The target is a lipocalin-like protein from Pontibacter: MDLLIEDGYYLSDGHKHIDWHAGLKFESTNYIAFWFKKNNVVNYAAKDGITVFDKNEFVSEGEYKLNDETTTIYIDRGGKFEVKRTFIVIQKGQIMDENDEIYIYKLWN

The starting design is a 75-residue helical minibinder: MPISELPPEDQRKARRAENFVQDRYHVISQRGEKEGLTEAEVFDRLAREVRLEFILTGDRVGYEYAKYLIREAQQ

Predicted starting complex, target first:
């Protein structure tokens, strides 16, 4: 069961939400990405409206543990939010979180 | 309050709320750095997005859990 590491990042399908800007409501799409690295390091990035991430956007860092088919990640954001997420590997290049959101692997440019 | 202590039917909603808050805080705080927002202004925007996301869908469990997370982070 192959969690891909180093060569790219896992990109979420996107989450539509309502943003409020200048007195108007806008629908926007939030994209989430996880860059798994050697030595159980994982980096996280999120932004609206754009599906391509550069390495410098992955400013949040955490650790992951990989067992048989499950990856648990832990991200410490300087004490603001401590969040643990669990993924299962569906197939090569595809993982799913606890809320059934699918992430597809994208290679670095 | 740990999600594992919630009723089973509420745990999925609480996890969704936790992920939403984490993800939106990340985006809002990055924008806030560019716009010169204070921490208080970042959290005000986050609270507004939580209301829009959870009240519009009728997710009371998610709403209350997201509010709890925001309050905890401000302490």
């Amino acid at each position: 069961m192959d969690l891909l590491i180093e060569d790219g990042y896992y990109l979420s399908d996107g989450h539509k939400h309502i943003d409020w800007h200048a007195g108007l409501k806008f629908e926007s799409t939030n994209y989430i990405a996880f860059w798994f690295k050697k030595n159980n390091v994982v980096n996280y990035a999120a932004k609206d409206g754009i599906t391509v991430f550069d390495k410098n956007e992955f400013v949040s860092e955490g650790e992951y543990k990989l067992n048989d088919e499950t990856t648990t990640i832990y991200i410490d954001r300087g004490g603001k939010f401590e969040v643990k997420r669990t993924f299962i590997v569906i197939q090569k290049g595809q993982i799913m979180d606890e809320n059934d959101e699918i992430y597809i692997y994208k290679l670095w440019n | 309050m740990p999600i594992s202590e919630l009723p089973p039917e509420d745990q999925r909603k609480a996890r969704r709320a936790e992920n939403f808050v984490q993800d939106r805080y990340h985006v809002i705080s990055q924008r806030g750095e560019k716009e010169g927002l204070t921490e208080a202004e970042v959290f005000d925007r986050l609270a507004r997005e939580v209301r829009l996301e959870f009240i519009l869908t009728g997710d009371r469990v998610g709403y209350e859990y997201a509010k709890y997370l925001i309050r905890e982070a401000q302490q």

The site lies mostly on the target's strands and neighbouring loops. It offers charged residues such as Asp48, Arg85, Glu98 and Asp100, along with the aromatic rings of Trp20, Tyr44 and Phe81. The binder's first helix makes most of the contacts, helped by the second and by one residue of the third. Every structure and binding outcome here is computed, not measured. Each mutant is compared with the baseline, meaning the best design up to that point.

## Mutant 1

Here we examine arginine 12 to lysine, valine 27 to glutamine and alanine 73 to glutamine. Predicted binding is diminished. Lys12 keeps the salt bridge to the target's Asp100. Gln27 gives up packing on the target's Ala46 but hydrogen-bonds to Asn30, Asp48 and the Lys47 backbone, while Gln73 adds a bond to the target's Phe81 backbone. The contacts don't explain the loss, though new hydrogen bonds need not repay the cost of stripping water from polar groups.

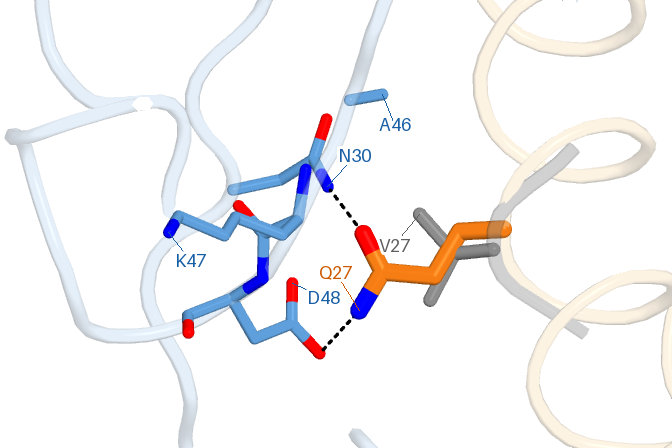
Valine 27 to glutamine near target Asn30, Ala46, Lys47 and Asp48, with the old side chain gray, the new one orange and target residues blue. Here and below, any dashes link polar atoms that lie close in one sampled model; a bond that most other predictions lack is treated as absent in the text.

## Mutant 2

What arginine 24 to lysine, glutamate 39 to lysine and leucine 56 to glutamine do together is reduce predicted binding. Lys24 still hydrogen-bonds to the target's His17 but loses the packing there and the salt bridge to Asp48. Lys39 puts a positive charge beside the target's Lys80, formerly a salt-bridge partner, and Gln56 loses a marginal touch on the target's Ile18. The two broken charge pairs are the likeliest causes.

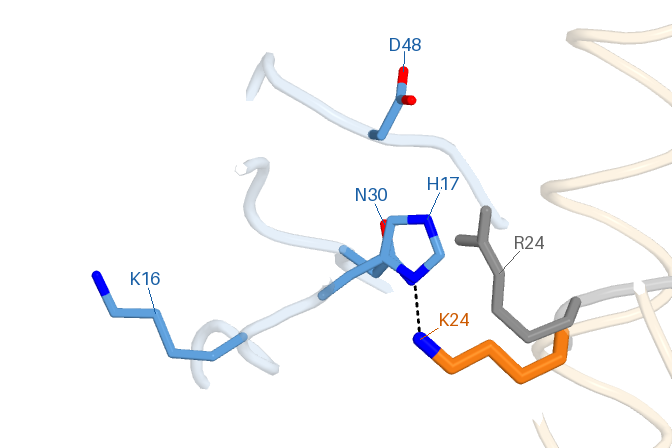
Arginine 24 to lysine, with target Lys16, His17, Asn30 and Asp48.

## Mutant 3

Swapping arginine 15 to lysine, aspartate 23 to asparagine and leucine 46 to phenylalanine leaves a far weaker predicted binder, with no reliable docking. In the baseline, these positions pair with the target's Glu98, pair with its Arg85 and rest on its Phe81, respectively. Asparagine cannot form aspartate's salt bridge, but any of the three replacements could be responsible.

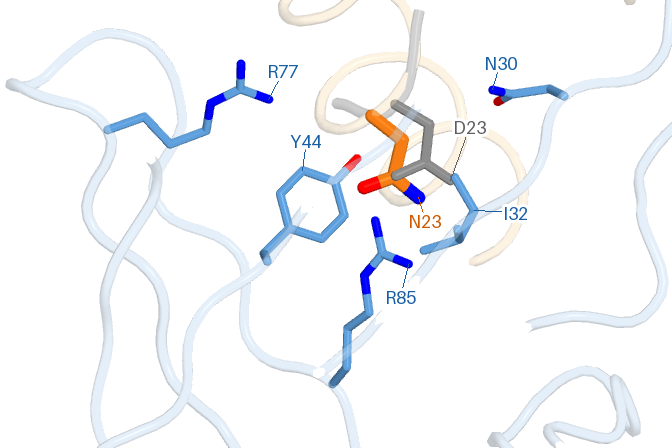
Aspartate 23 to asparagine, overlaid on the baseline pose, with target Ile32, Tyr44 and Arg85.

## Mutant 4

The arginine 12 to leucine change seems to hurt predicted binding badly, and the binder no longer has a dependable placement. Arg12, on the first helix, forms a salt bridge with the target's loop-side Asp100, which a short, uncharged leucine cannot do. Since this is the only replacement, that charge pair looks important.

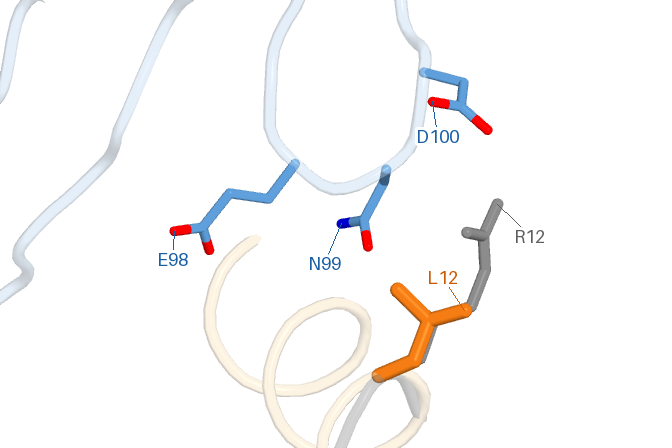
Arginine 12 to leucine, overlaid on the baseline pose, with target Glu98, Asn99 and Asp100.

## Mutant 5

Arginine 12 to glutamate, valine 27 to asparagine and alanine 73 to valine render the binder far less sticky in the prediction. Its orientation becomes uncertain. Glu12 would face the target's Asp100 with a like charge, which may be enough. The other replacements alter side chains that sit against the target's Ala46, Lys47 and Phe81, and their share is unknown.

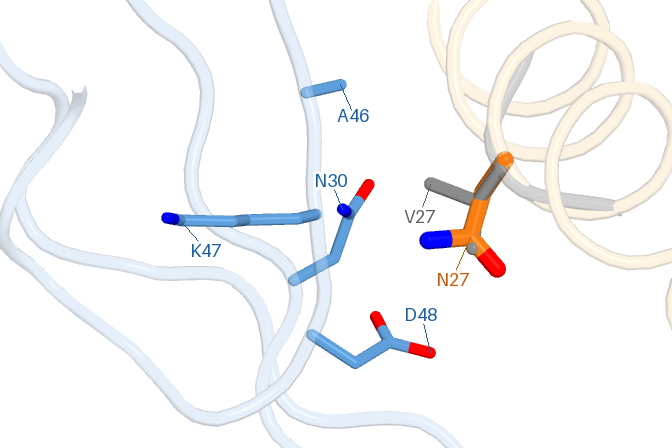
Valine 27 to asparagine, overlaid on the baseline pose, with target Ala46, Lys47 and Asp48.

## Mutant 6

With arginine 15 to methionine, tyrosine 25 to phenylalanine and arginine 31 to lysine, predicted engagement is greatly reduced, and no trustworthy complex emerges. Methionine cannot keep the salt bridge to the target's Glu98. Phe25 removes a hydroxyl from the ring lying on the target's Lys80 and Phe81, and Lys31 shortens the side chain that reached the target's Asp19 and Asp48. Both mutants that replace Arg15 fare badly, though neither isolates it.

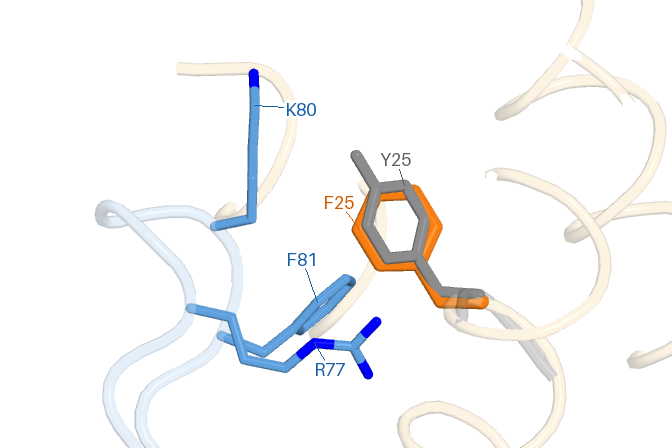
Tyrosine 25 to phenylalanine, overlaid on the baseline pose, with target Arg77, Lys80 and Phe81.

## Mutant 7

Here we look at glutamate 18 to leucine. Predicted binding is essentially unaffected, and the baseline stays. Neither side chain holds a lasting contact from this first-helix position, so the leucine apparently finds nothing to pack against. Small gains elsewhere, at the target's Lys80 and Phe81, make no clear difference.

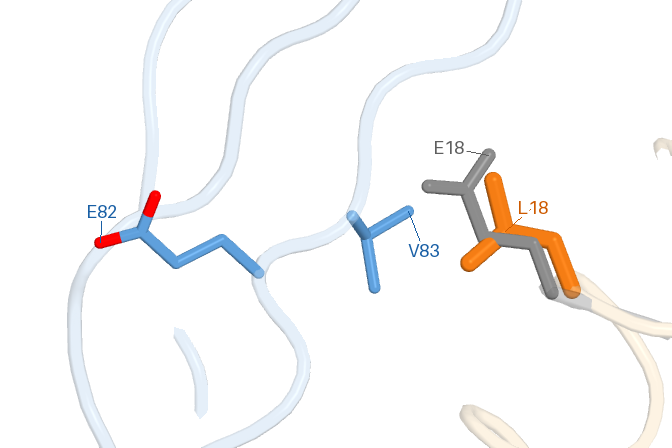
Glutamate 18 to leucine, with target Glu82 and Val83.

## Mutant 8

What arginine 24 to glutamine does, basically, is reduce predicted binding, leaving the pose in doubt. Arg24 lies against the target's His17, hydrogen-bonds to it and pairs with Asp48. Glutamine is shorter and neutral. Lysine also missed Asp48 in mutant 2, so arginine's reach and broad charged tip probably both matter.

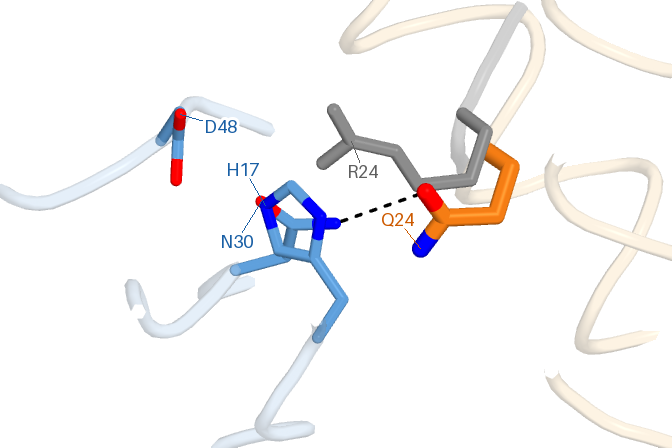
Arginine 24 to glutamine, with target His17, Asn30 and Asp48.

## Mutant 9

Changing arginine 12 to methionine and valine 27 to alanine leaves a much weaker predicted binder that cannot be placed with confidence. Methionine has length but no charge for the target's Asp100, and alanine offers less surface to its Ala46 and Lys47. Of the replacements tried at binder position 12, only the positively charged lysine keeps a credible pose.

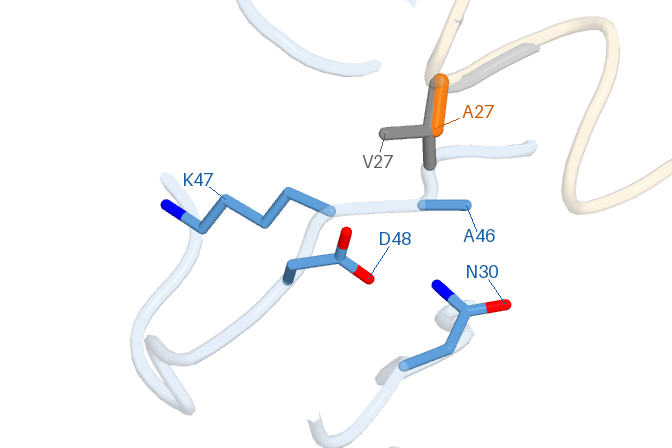
Valine 27 to alanine, overlaid on the baseline pose, with target Ala46 and Lys47.

## Mutant 10

The pair glutamate 18 to arginine and tyrosine 25 to tryptophan seems to help predicted binding, and this mutant becomes the baseline. Arg18 reaches the target's Glu98 for a salt bridge, where glutamate had no stable partner. Trp25 covers the target's Lys80 and Phe81 as tyrosine did, but with a larger ring. The binder's Arg12 and Arg15 also pick up hydrogen bonds to the target's Asn99. Either replacement, or both, could supply the gain.

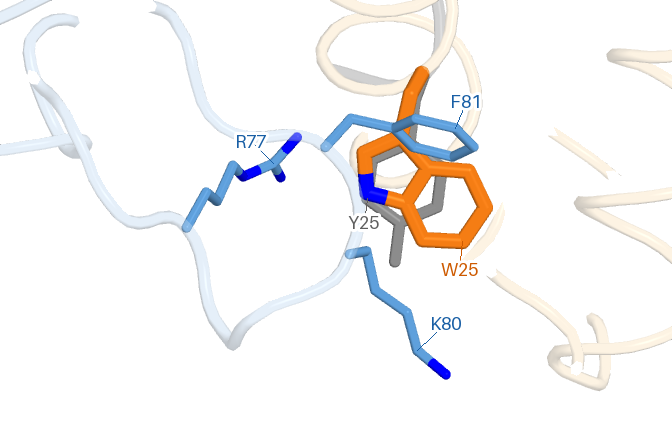
Tyrosine 25 to tryptophan, with target Arg77, Lys80 and Phe81.

## Mutant 11

Serine 29 to threonine and leucine 52 to glutamate render the binder no more or less sticky in the model, so neither is kept. Thr29 only grazes the target's Arg77. Glu52, on the second helix, preserves leucine's packing on the target's Ile18 and Trp20 and adds a salt bridge to Lys25. The cost of putting a charge against nonpolar groups may cancel that benefit.

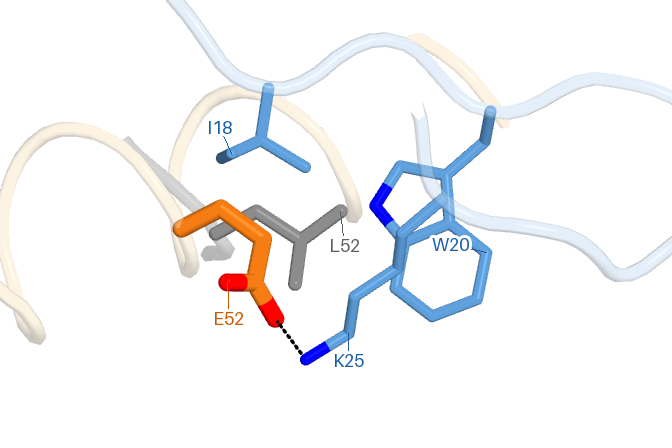
Leucine 52 to glutamate, with target Ile18, Trp20 and Lys25.

## Mutant 12

For aspartate 23 to phenylalanine, glutamate 49 to phenylalanine and glutamate 53 to aspartate, predicted engagement falls far below the baseline. Asp23 packed on the target's Ile32, hydrogen-bonded to Tyr44 and paired with Arg85, whereas Phe23 only leans on Ala46. Phe49 and Asp53 make no lasting contact. The binder shifts, and its Arg12 lets go of the target's Asn99 and Asp100. A bulky ring in a polar cluster is the likeliest cause, though it is not tested alone.

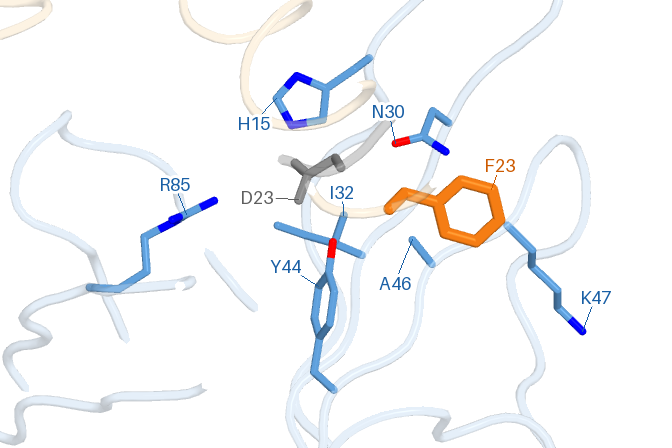
Aspartate 23 to phenylalanine, with target Ile32, Tyr44, Ala46 and Arg85.

## Mutant 13

Here the replacement is glutamine 22 to histidine. Predicted binding is enhanced, giving a new baseline. His22 keeps glutamine's packing on the target's Phe81 and Val83 and its hydrogen bond to Arg85, and trades the Glu82 contacts for packing on Tyr44 and a bond to Asp76. A flat ring that can both donate and accept hydrogen bonds seems to suit this partly aromatic, partly charged spot. The binder's nearby His26 also gains bonds to the target's Ser60 and Asp76, while leaving Ala45 and Ala46.

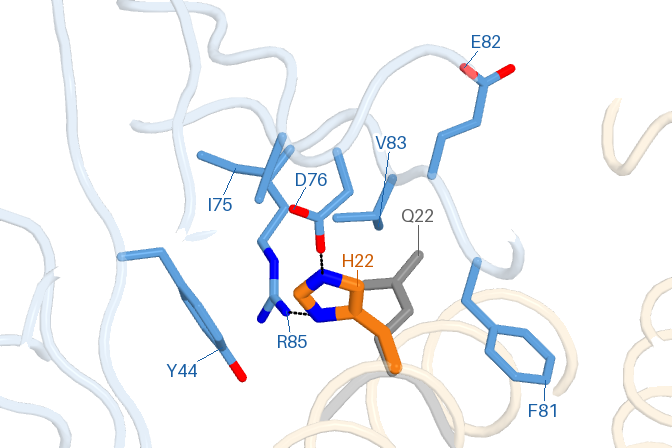
Glutamine 22 to histidine, with target Tyr44, Asp76, Phe81, Val83 and Arg85.

## Mutant 14

What arginine 24 to leucine, leucine 46 to methionine and glutamate 53 to methionine do is sharply reduce predicted binding. No convincing pose remains. Leucine cannot pair with the target's Asp48, in line with the earlier losses at binder position 24. Met46 changes a side chain resting on the target's Phe81 and may contribute, while Glu53 only brushed the target to begin with.

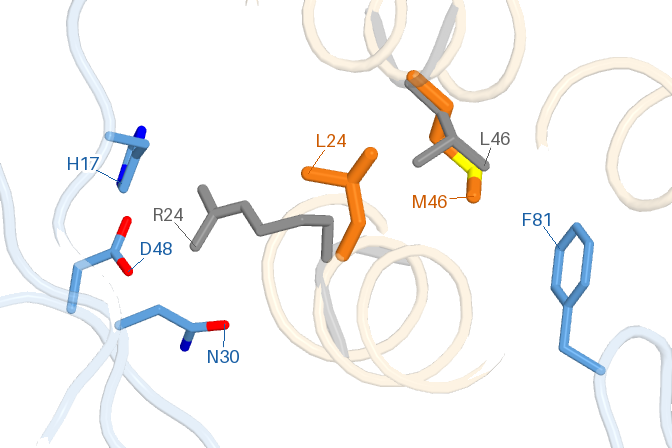
Arginine 24 to leucine and leucine 46 to methionine, overlaid on the baseline pose, with target His17, Asp48 and Phe81.

## Mutant 15

Swapping histidine 26 to lysine leaves a far weaker predicted binder. Lys26 still packs on the target's Tyr44 and hydrogen-bonds to Ser60, but loses the bond to Asp76 despite carrying the opposite charge. A compact ring probably positions its donor better than a flexible chain does, though one lost bond hardly explains so large a drop.

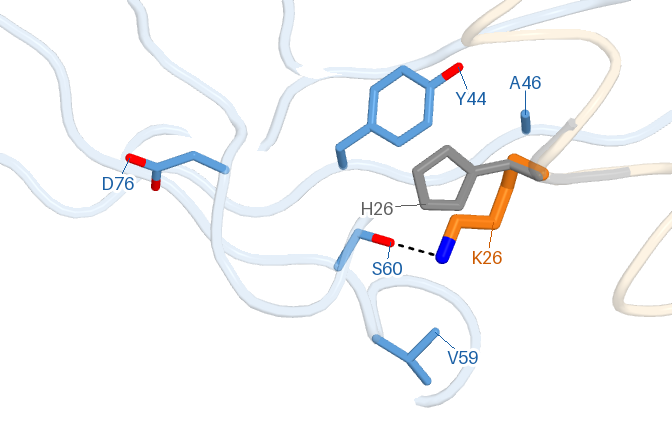
Histidine 26 to lysine, with target Tyr44, Ser60 and Asp76.

## Mutant 16

The set arginine 24 to lysine, phenylalanine 43 to isoleucine and leucine 46 to tyrosine seems to hurt predicted binding severely, with no well-defined docking. Lysine at 24 has already failed to reach the target's Asp48. The other two replacements reshape the second-helix surface against the target's Phe81, removing one ring and adding another, which may spoil the fit.

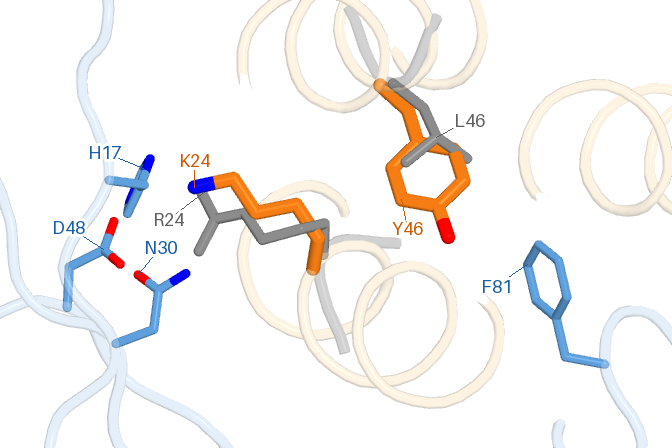
Arginine 24 to lysine and leucine 46 to tyrosine, with target His17, Asp48 and Phe81.

## Mutant 17

Arginine 16 to leucine, arginine 31 to threonine and glutamate 49 to histidine render the binder stickier in the prediction, and all three are kept. Leu16 packs on the target's Asn99, which arginine only skimmed. Thr31 gives up a salt bridge to the target's Asp48. Glu49 made little contact and, in the starting design, sat close to the target's like-charged Asp19. His49 packs on and hydrogen-bonds to that aspartate and also bonds to the Ile18 backbone. It is a plausible source of the gain, but the three replacements cannot be separated.

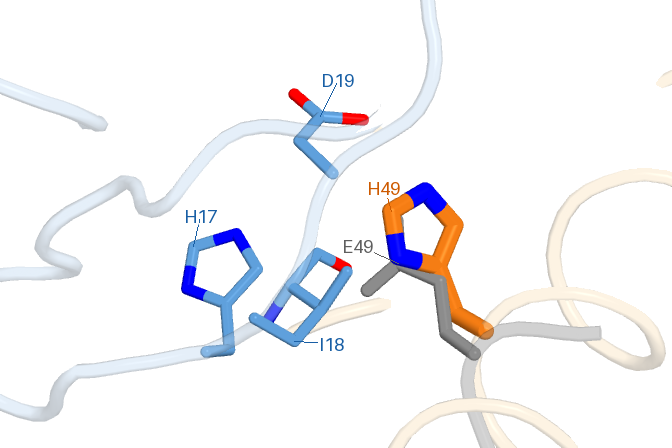
Glutamate 49 to histidine, with target His17, Ile18 and Asp19.

## What this target wants

The best design is mutant 17, which has a confidently modelled interface and is predicted to bind far better than the start: MPISELPPEDQRKARLARNFVHDRWHVISQTGEKEGLTEAEVFDRLARHVRLEFILTGDRVGYEYAKYLIREAQQ

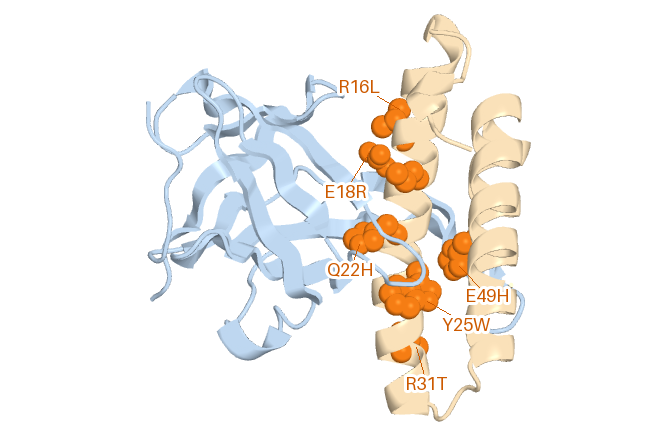
The final complex, with the target pale blue, the binder pale orange and side chains that differ from the start as orange spheres.

The predictions favor a first helix that answers the target's charges, with Arg12 facing the target's Asp100 and Arg24 facing its Asp48 and His17. Single replacements support both. Binder Arg15 against target Glu98, and binder Asp23 against target Tyr44 and Arg85, also look worth keeping, though they are only changed in combination. Histidines suit binder positions 22 and 26, where they pack on the target's Tyr44 and bond to its Asp76.

Around the target's Phe81, the predictions favor a nonpolar cradle of binder Val21, Trp25, Phe43, Leu46 and Ala73, with Glu39 paired to the target's Lys80. Binder Leu16, Arg18 and His49 belong to favored combinations, while positions 29, 31 and 52 appear more tolerant.

The changes to avoid, going by these models, are removing the charge at binder position 12, shortening Arg24, putting bulk at 23, trading the ring at 26 for lysine, and setting like charges face to face. An added hydrogen bond or salt bridge does not by itself guarantee better predicted binding.